Researcher: An asparagine at the very end of the target chain forms part of this binding site. The target is a Nif11 domain-containing protein from Acaryochloris, possibly just one domain of it, and the binder is an antibody Fv.

Target: MSSSSLLLSRKDALHILSEERGRSPAHPLDPSLISKWCADLGFASGLQEFDEAQMAQLRAMNQHYFQGGSRIELLEKMRNPKWYQSPN

Starting design: VH: EVQLVESGGGLVQPGGSLRLSCAASGFIFRLASMSWVRQAPGKGPEWVANINFFGQKTHYVDSVKGRFTISRDNAKNSLYLQMNSLRAEDTAVYYCARLVGFFPAFYYWGQGTLVTVSS VL: DIQMTQSPSSLSASVGDRVTVTCRASEFIDNNLNWYQQKPGKAPKVLIYAADKLKSGVPSRFSGSGSGTDFTLTISSLQPEDFATYYCQQDYNFRLTFGQGTKLEIK

A model of the two together, with the target as the first chain:
């Protein structure tokens, strides 16, 4: 059994990711980014809810791009199973 | 408007216990990582504890490990700090605070609640 | 833990002066450094994040610089409302630590 019983919706995920980028609720990140990032992370097509580990991966991806990283660099980084850490 | 309101401070003898509460409003509490930060008189702030929004990961400054417990109740929009085995060096104003961003900083603080540990 | 050391501990200056406050980390923290202002009886407020990025709404007379272990907060022309205590804080790891503060007083 997972130690987390909480699942976050795509709207919740978008809220968290947008806030991390310094976006106000009125100017969130483009919602299509979540679909693109899920595909790169290998998550199921059309995934509507995220557990703690999935959110940690989305947040790590968000940080990578916020810091100016490229997609190629990210995909290479992701070959290491420890490429992300659980955030605070 | 974001509001964080602490309560539960007071005077307690060494070895005693207190439970602090923080009532939150003006943001989606269940999606926020929350912290307690304390400031002893004439000193700089000291981060005490953090709890992530999933409620599963907690972190403590070494000086309070085993004595303090951070917890949250998302249904009540409330954050708690159970403080046991209190010591004189725990005397401080305790702030409920919210970390935000990749360069995490405490952008939102409550007014603070004073804890005095004295004989 | 990463220890943050501020200099000077206190500083006297006049309105209009240019003021520089420093912060040194005990180990490499890249640009993971935030600056706060605190007035008596109030909680601290964020001024600068990521060493040199100004928080929205903070006057442009405040600036930050540095990376690695040595960081500077500069106020280009002091205003009466700038007399306060300033703290640095590292966010390089989850064990967030603050400097001891620099008190800025009216000369």
């Amino acid at each position: 059994m997972s130690s987390s019983s909480l699942l976050l919706s795509r709207k919740d995920a978008l809220h968290i990711l947008s806030e991390e980028r310094g976006r106000s609720p009125a100017h969130p990140l483009d919602p299509s980014l979540i679909s693109k990032w899920c595909a790169d992370l290998g998550f199921a097509s059309g995934l509507q809810e995220f557990d703690e580990a999935q959110m940690a991966q989305l947040r790590a991806m968000n940080q990578h791009y916020f810091q100016g990283g490229s997609r190629i660099e990210l995909l290479e980084k992701m070959r290491n199973p420890k490429w992300y850490q659980s955030p605070n | 408007e974001v509001q964080l309101v602490e309560s539960g401070g007071g005077l307690v003898q060494p070895g005693g216990s207190l439970r602090l509460s923080c009532a939150a409003s003006g943001f989606i509490f269940r999606l926020a990582s929350m912290s307690w930060v304390r400031q002893a008189p004439g000193k700089g702030p000291e981060w005490v504890a953090n709890i992530n929004f999933f409620g599963q990961k907690t972190h403590y400054v070494d000086s309070v490990k085993g004595r303090f417990t951070i917890s949250r109740d998302n249904a009540k929009n409330s954050l708690y700090l159970q403080m046991n085995s209190l010591r004189a060096e725990d005397t401080a104003v305790y702030y409920c605070a919210r970390l935000v961003g990749f360069f995490p900083a405490f952008y939102y603080w409550g007014q603070g609640t004073l804890v005095t540990v004295s004989s | 833990d990463i220890q943050m050391t501020q200099s000077p501990s206190s500083l006297s200056a006049s309105v209009g002066d240019r003021v520089t406050v420093t912060c040194r980390a005990s180990e490499f923290i890249d640009n993971n450094l935030n600056w706060y202002q605190q007035k008596p009886g109030k909680a601290p407020k964020v001024l600068i994040y990521a060493a040199d990025k100004l928080k929205s709404g903070v006057p442009s007379r405040f600036s930050g610089s540095g990376s690695g272990t040595d960081f500077t907060l500069t106020i280009s022309s002091l205003q009466p409302e700038d007399f306060a205590t300033y703290y640095c804080q590292q966010d390089y790891n989850f064990r967030l630590t603050f400097g001891q503060g620099t008190k800025l007083e009216i000369k």

Modeller: That asparagine is N88, and most of the remaining site is helical. Every structure and binding effect here is a computed prediction, not a measurement. Numbering runs sequentially along each chain, and antibody residues are marked VH or VL.

Researcher: The first candidate changes VH L to M at position 31 and F to W at position 103. The leucine rests against target D12, H15 and I16, the phenylalanine against F66. Before I order it, does it hurt binding?

Modeller: Yes, predicted binding suffers greatly. No reliable bound structure emerges, so neither replacement can be singled out.

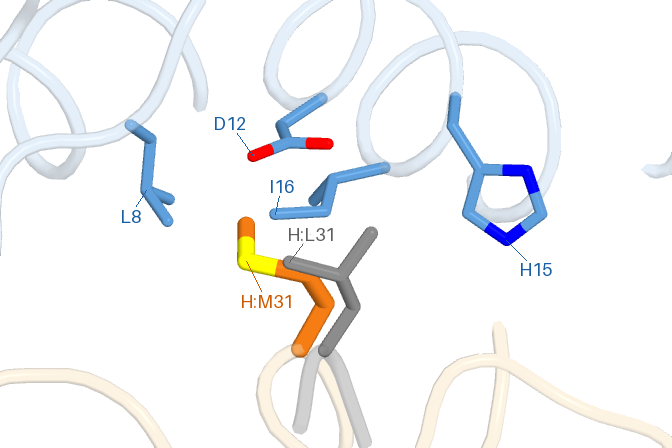
VH L to M at position 31, overlaid on the earlier pose near target D12, H15 and I16, with the old side chain gray, the new one orange and target residues blue. Here and below, any dashes link polar atoms that lie close in one sampled model; the text goes by what most predictions agree on, which may be fewer bonds.

Researcher: Take VH Q to Y at position 56 with VL F to N at position 94. The glutamine has no stable contact, and the phenylalanine grazes target N88. What happens to affinity?

Modeller: Predicted affinity hardly moves, so the working design stays. Neither new residue holds a contact, suggesting both positions are peripheral.

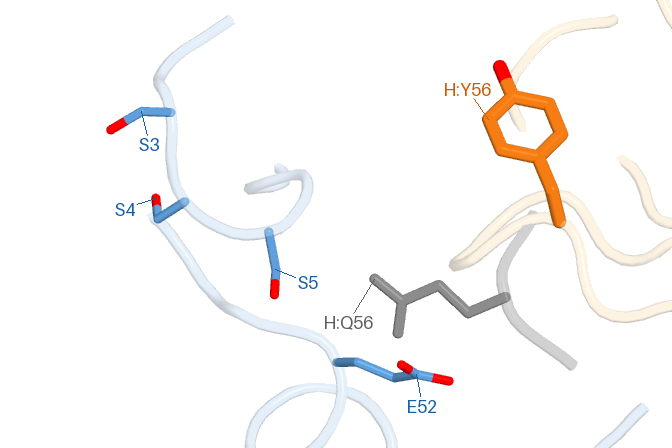
VH Q to Y at position 56, with target S3, S4, S5 and E52.

Researcher: VH F102, in CDR-H3, lies against target E20, N62, Q63 and F66. Is F to Y at position 102 worth pursuing?

Modeller: Yes, it is predicted to bind better and becomes the working design. The ring shifts onto target R59, A60, Q63 and P87, while VH F103 picks up Q63. The added hydroxyl probably favors a different seat in these partly polar surroundings.

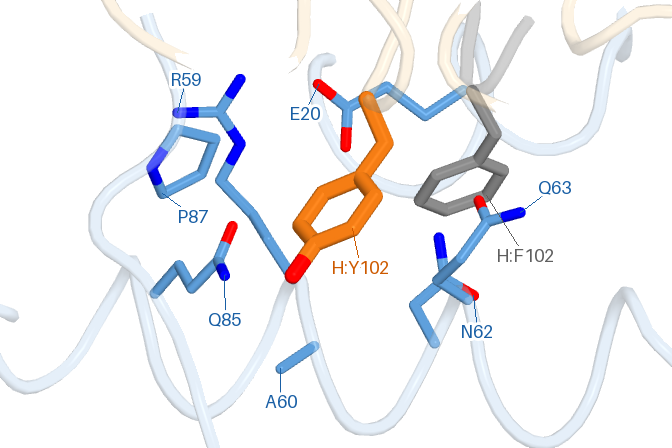
VH F to Y at position 102, with target E20, R59, A60, Q63 and P87.

Researcher: VH R30 forms a salt bridge with target D12, and VH F54 nestles among L6, L8, D51, E52 and M55. With R to Y at position 30 and F to L at position 54, would binding get stronger?

Modeller: No, it is predicted to weaken. The tyrosine touches and hydrogen-bonds to D12 but offers no charge. The smaller leucine misses L6 and D51, and VH N52 and K57 lose their contacts with target E52. Either replacement could be responsible.

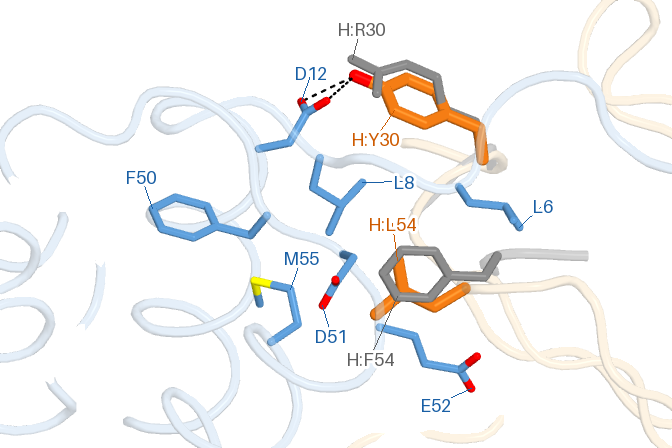
VH F to L at position 54 and R to Y at position 30, with target L6, L8, D12, E52 and M55.

Researcher: VH I28 touches target H15, and VH Y102 has its seat beside R59. Is binding preserved, improved or reduced by I to V at position 28 and Y to W at position 102?

Modeller: Reduced, in the prediction. Valine still reaches H15. Tryptophan trades target P87 for A56, and VL Y92 takes up P87, but the hydrogen bonds from VH S33 to N88's backbone and VH N52 to E52 disappear. The larger ring may nudge the interface out of register, though its effect isn't isolated.

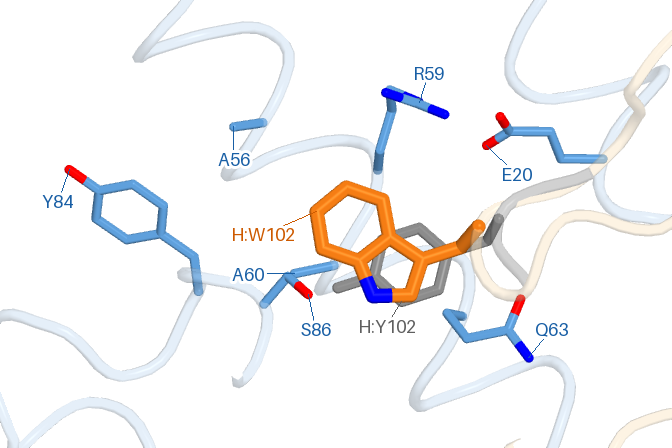
VH Y to W at position 102, with target A56, R59, A60 and Q63.

Researcher: Now pair VH Y to W at position 102 with VH F to S at position 53, where the ring contacts target I16 and R59. Is the target bound less tightly?

Modeller: Yes, far less tightly by prediction, with no dependable pose. Serine would leave hydrophobic I16 less covered, which may compound any cost of the tryptophan.

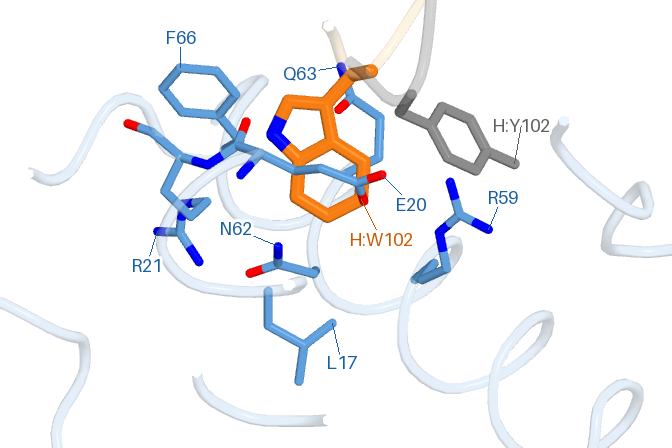
VH Y to W at position 102, overlaid on the earlier pose near target E20, R59, Q63 and F66.

Researcher: Consider VH R to Y at position 30, the partner of target D12, with VH Y to F at position 102, beside R59 and P87. Would I be ordering a weaker binder?

Modeller: Yes, predicted binding suffers. The salt bridge again becomes a hydrogen bond, and phenylalanine returns to its original seat. VH L31 gains target L8, but VH F53 loses R59 and VH F103 loses Q63. Undoing the earlier improvement could explain this, so the arginine's value remains uncertain.

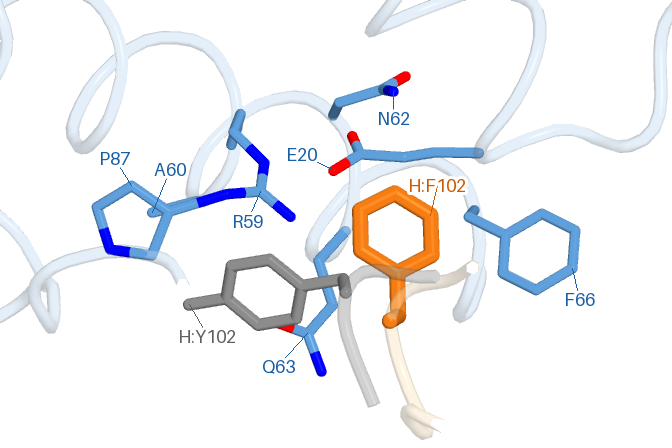
VH Y to F at position 102, with target E20, N62, Q63 and F66.

Researcher: In CDR-H2, VH N52 hydrogen-bonds to target E52, and VH G55 just brushes L6. What do N to R at position 52 and G to Y at position 55 do to affinity?

Modeller: They reduce predicted affinity. Arginine makes a salt bridge with E52, yet tyrosine only skims target S4, and VH S33 and F53 let go of N88 and R59. Two bulkier residues may distort the loop, costing more than the charge pair returns.

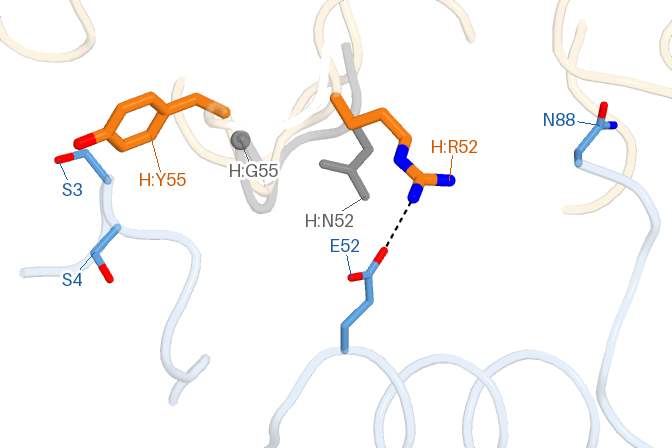
VH N to R at position 52 and G to Y at position 55, with target S4, E52 and N88.

Researcher: Is VH F to L at position 54 worth pursuing alone, in that pocket between target L6, L8 and M55?

Modeller: No, it is predicted to bind far worse, without a trustworthy pose. Leucine is hydrophobic too, so the pocket probably needs the ring's size and flat shape. Why the earlier pair containing it suffers less is unclear.

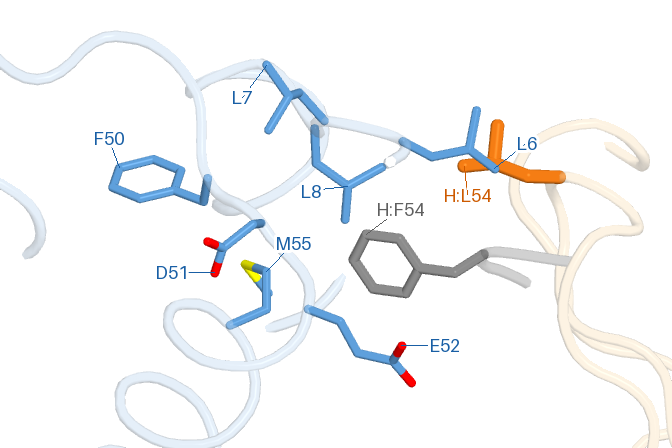
VH F to L at position 54, overlaid on the earlier pose near target L6, L8, D51, E52 and M55.

Researcher: VH V100 touches target E19 in the starting design but has no steady contact now, nor does VL D52. Would V to I at VH position 100 and D to N at VL position 52 strengthen binding?

Modeller: Yes, it is predicted to get stronger, and both enter the working design. Isoleucine reaches E19, plausibly through its extra carbon. The asparagine makes no lasting contact, though removing a negative charge could also contribute.

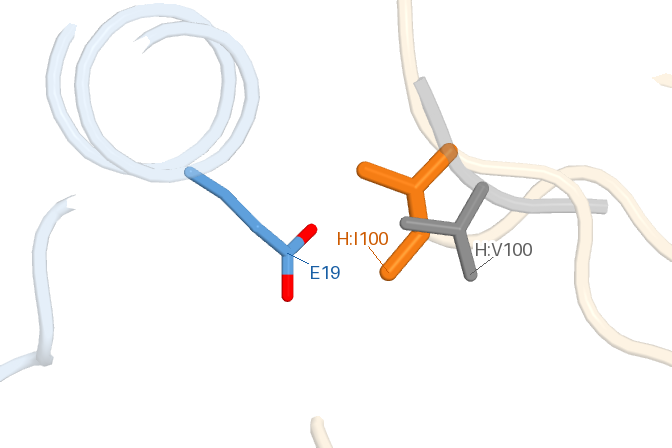
VH V to I at position 100, with target E19.

Researcher: Next come VH R to S at position 30, opposite target D12, and VH F to K at position 54, in the pocket by M55. Is binding preserved, improved or reduced?

Modeller: Greatly reduced in the prediction, and no convincing complex forms. Serine cannot make the salt bridge, and lysine presumably suits the pocket's leucines and methionine poorly, despite the acids nearby. Their costs cannot be separated.

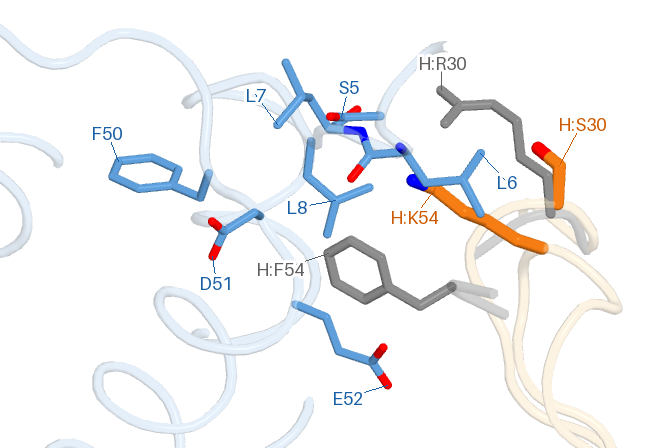
VH F to K at position 54 and R to S at position 30, overlaid on the earlier pose near target L6, L8, D51 and E52.

Researcher: VL N32 has no stable contact, and VL Y92 only grazes target Q85. Is the target held less tightly after N to Q at position 32 and Y to R at position 92?

Modeller: No, more tightly by prediction, so both join the working design. The contacts don't explain it: glutamine holds nothing, arginine still only grazes Q85, and VH P104 loses its contact with N88.

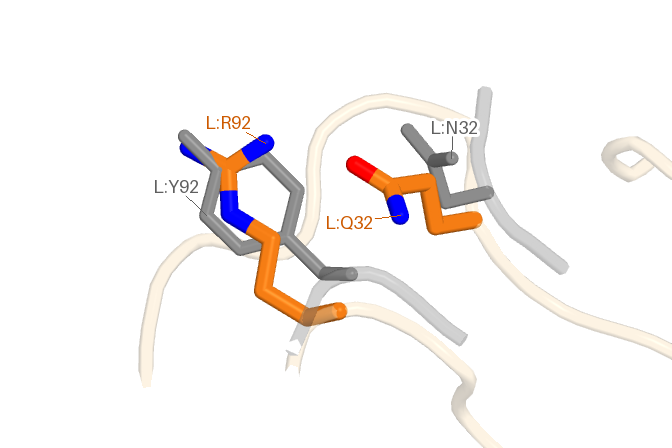
VL Y to R at position 92 and N to Q at position 32, with no target residue near enough to draw.

Researcher: VH S33 hydrogen-bonds to target N88's backbone, and VH F53 now covers L8, I16 and R59. Before I order S to Y at position 33 with F to Y at position 53, do they hurt binding?

Modeller: Yes, predicted binding suffers. VH Y33 leans on N88 without the hydrogen bond. VH Y53 keeps I16 and hydrogen-bonds to R59 but loses L8. VH N50's bond to N88 and VH Y102's contact with Q85 also go, so the target's tail may be crowded.

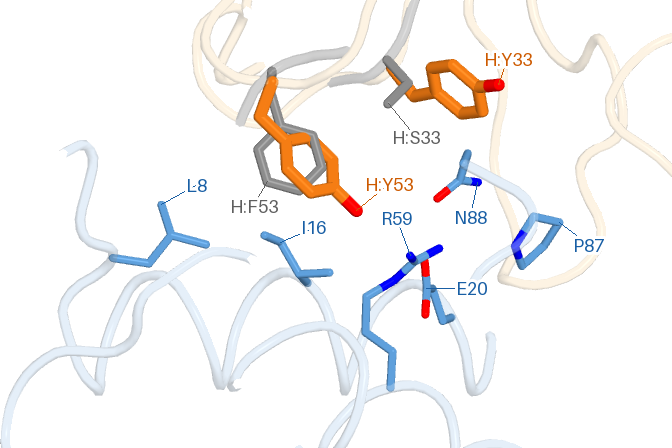
VH F to Y at position 53 and S to Y at position 33, with target L8, I16, R59 and N88.

Researcher: VH K57 forms a salt bridge with target E52, and VL N31 brushes Q67. What do K to R at VH position 57 and N to Y at VL position 31 do to affinity?

Modeller: They leave predicted affinity about the same, and neither is carried forward. Arginine keeps the bridge, tyrosine settles against Q67, and VL K53 gains F66. Losing VH N50's hydrogen bond to N88 may offset those gains.

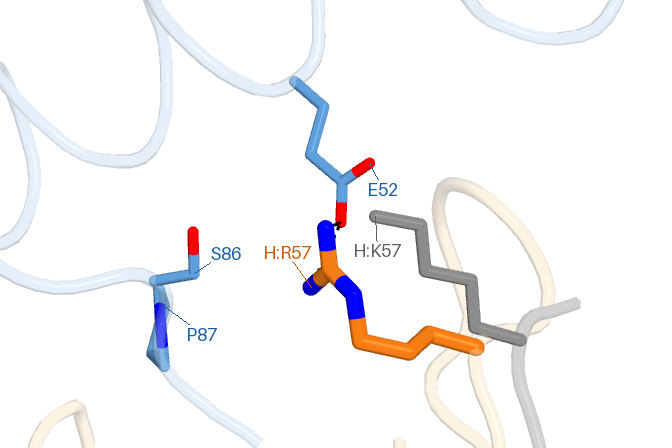
VH K to R at position 57, with target E52, S86 and P87.

Researcher: VH F54 fills its pocket, and VH F103 now touches target Q63 and Q67. Is F to L at position 54 with F to Y at position 103 worth pursuing?

Modeller: No, it is predicted to bind worse. Leucine retains only L8 and E52, and tyrosine exchanges Q67 for P87. VH S33 loses its bond to N88, and VH Y102 loses Q85. Since the leucine is harmful alone, the tyrosine need not be at fault.

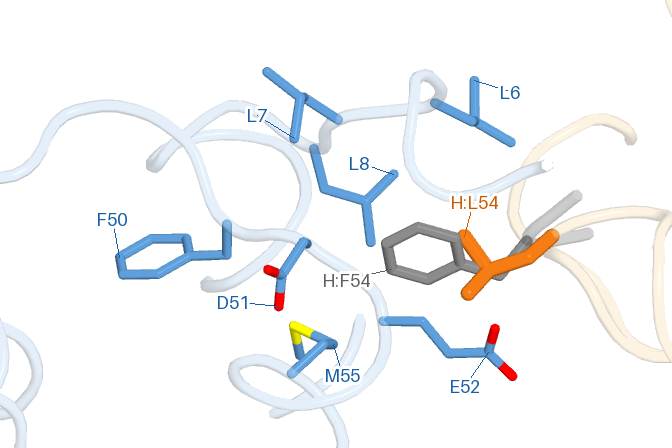
VH F to L at position 54, with target L6, L8, D51, E52 and M55.

Researcher: Which design is best overall?

Modeller: The one carrying VH I100 and Y102 with VL Q32, N52 and R92. It is predicted to bind far better than the start, with a confidently modelled interface.

Final design: VH: EVQLVESGGGLVQPGGSLRLSCAASGFIFRLASMSWVRQAPGKGPEWVANINFFGQKTHYVDSVKGRFTISRDNAKNSLYLQMNSLRAEDTAVYYCARLIGYFPAFYYWGQGTLVTVSS VL: DIQMTQSPSSLSASVGDRVTVTCRASEFIDNQLNWYQQKPGKAPKVLIYAANKLKSGVPSRFSGSGSGTDFTLTISSLQPEDFATYYCQQDRNFRLTFGQGTKLEIK

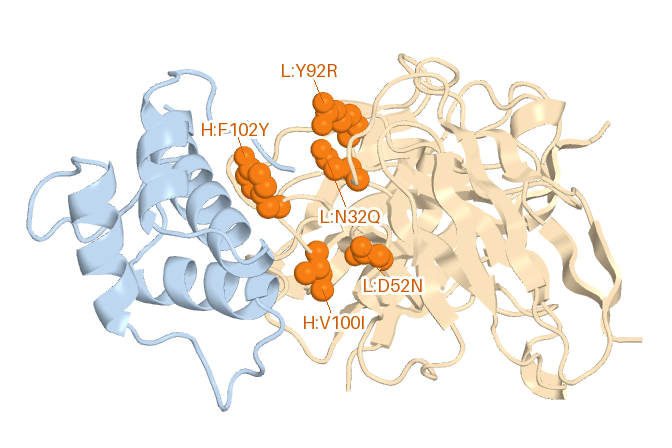
The whole final complex, with the target pale blue, the binder pale orange and side chains that differ from the start as orange spheres.

Researcher: What does this target want from a binder?

Modeller: The predictions most clearly favor phenylalanine at VH 54, among target L6, L8 and M55, and tyrosine at VH 102, which spans R59 to the tail and hydrogen-bonds to Q85's backbone.

Less directly, they favor phenylalanines at VH 53 over I16 and VH 103 by Q63 and Q67, and aliphatic side chains at VH 28, 31 and 100 against the helix bearing H15 and E19. Positive residues at VH 30, 57 and 98 pair with D12, E52 and E19, while small polar residues at VH 33 and 50 hold N88. VL contributes little direct contact beyond Y49 on F66.

The predictions argue against shrinking or charging VH 54, and against bulky replacements that come at the cost of the hydrogen bonds to N88, even when they bring new contacts.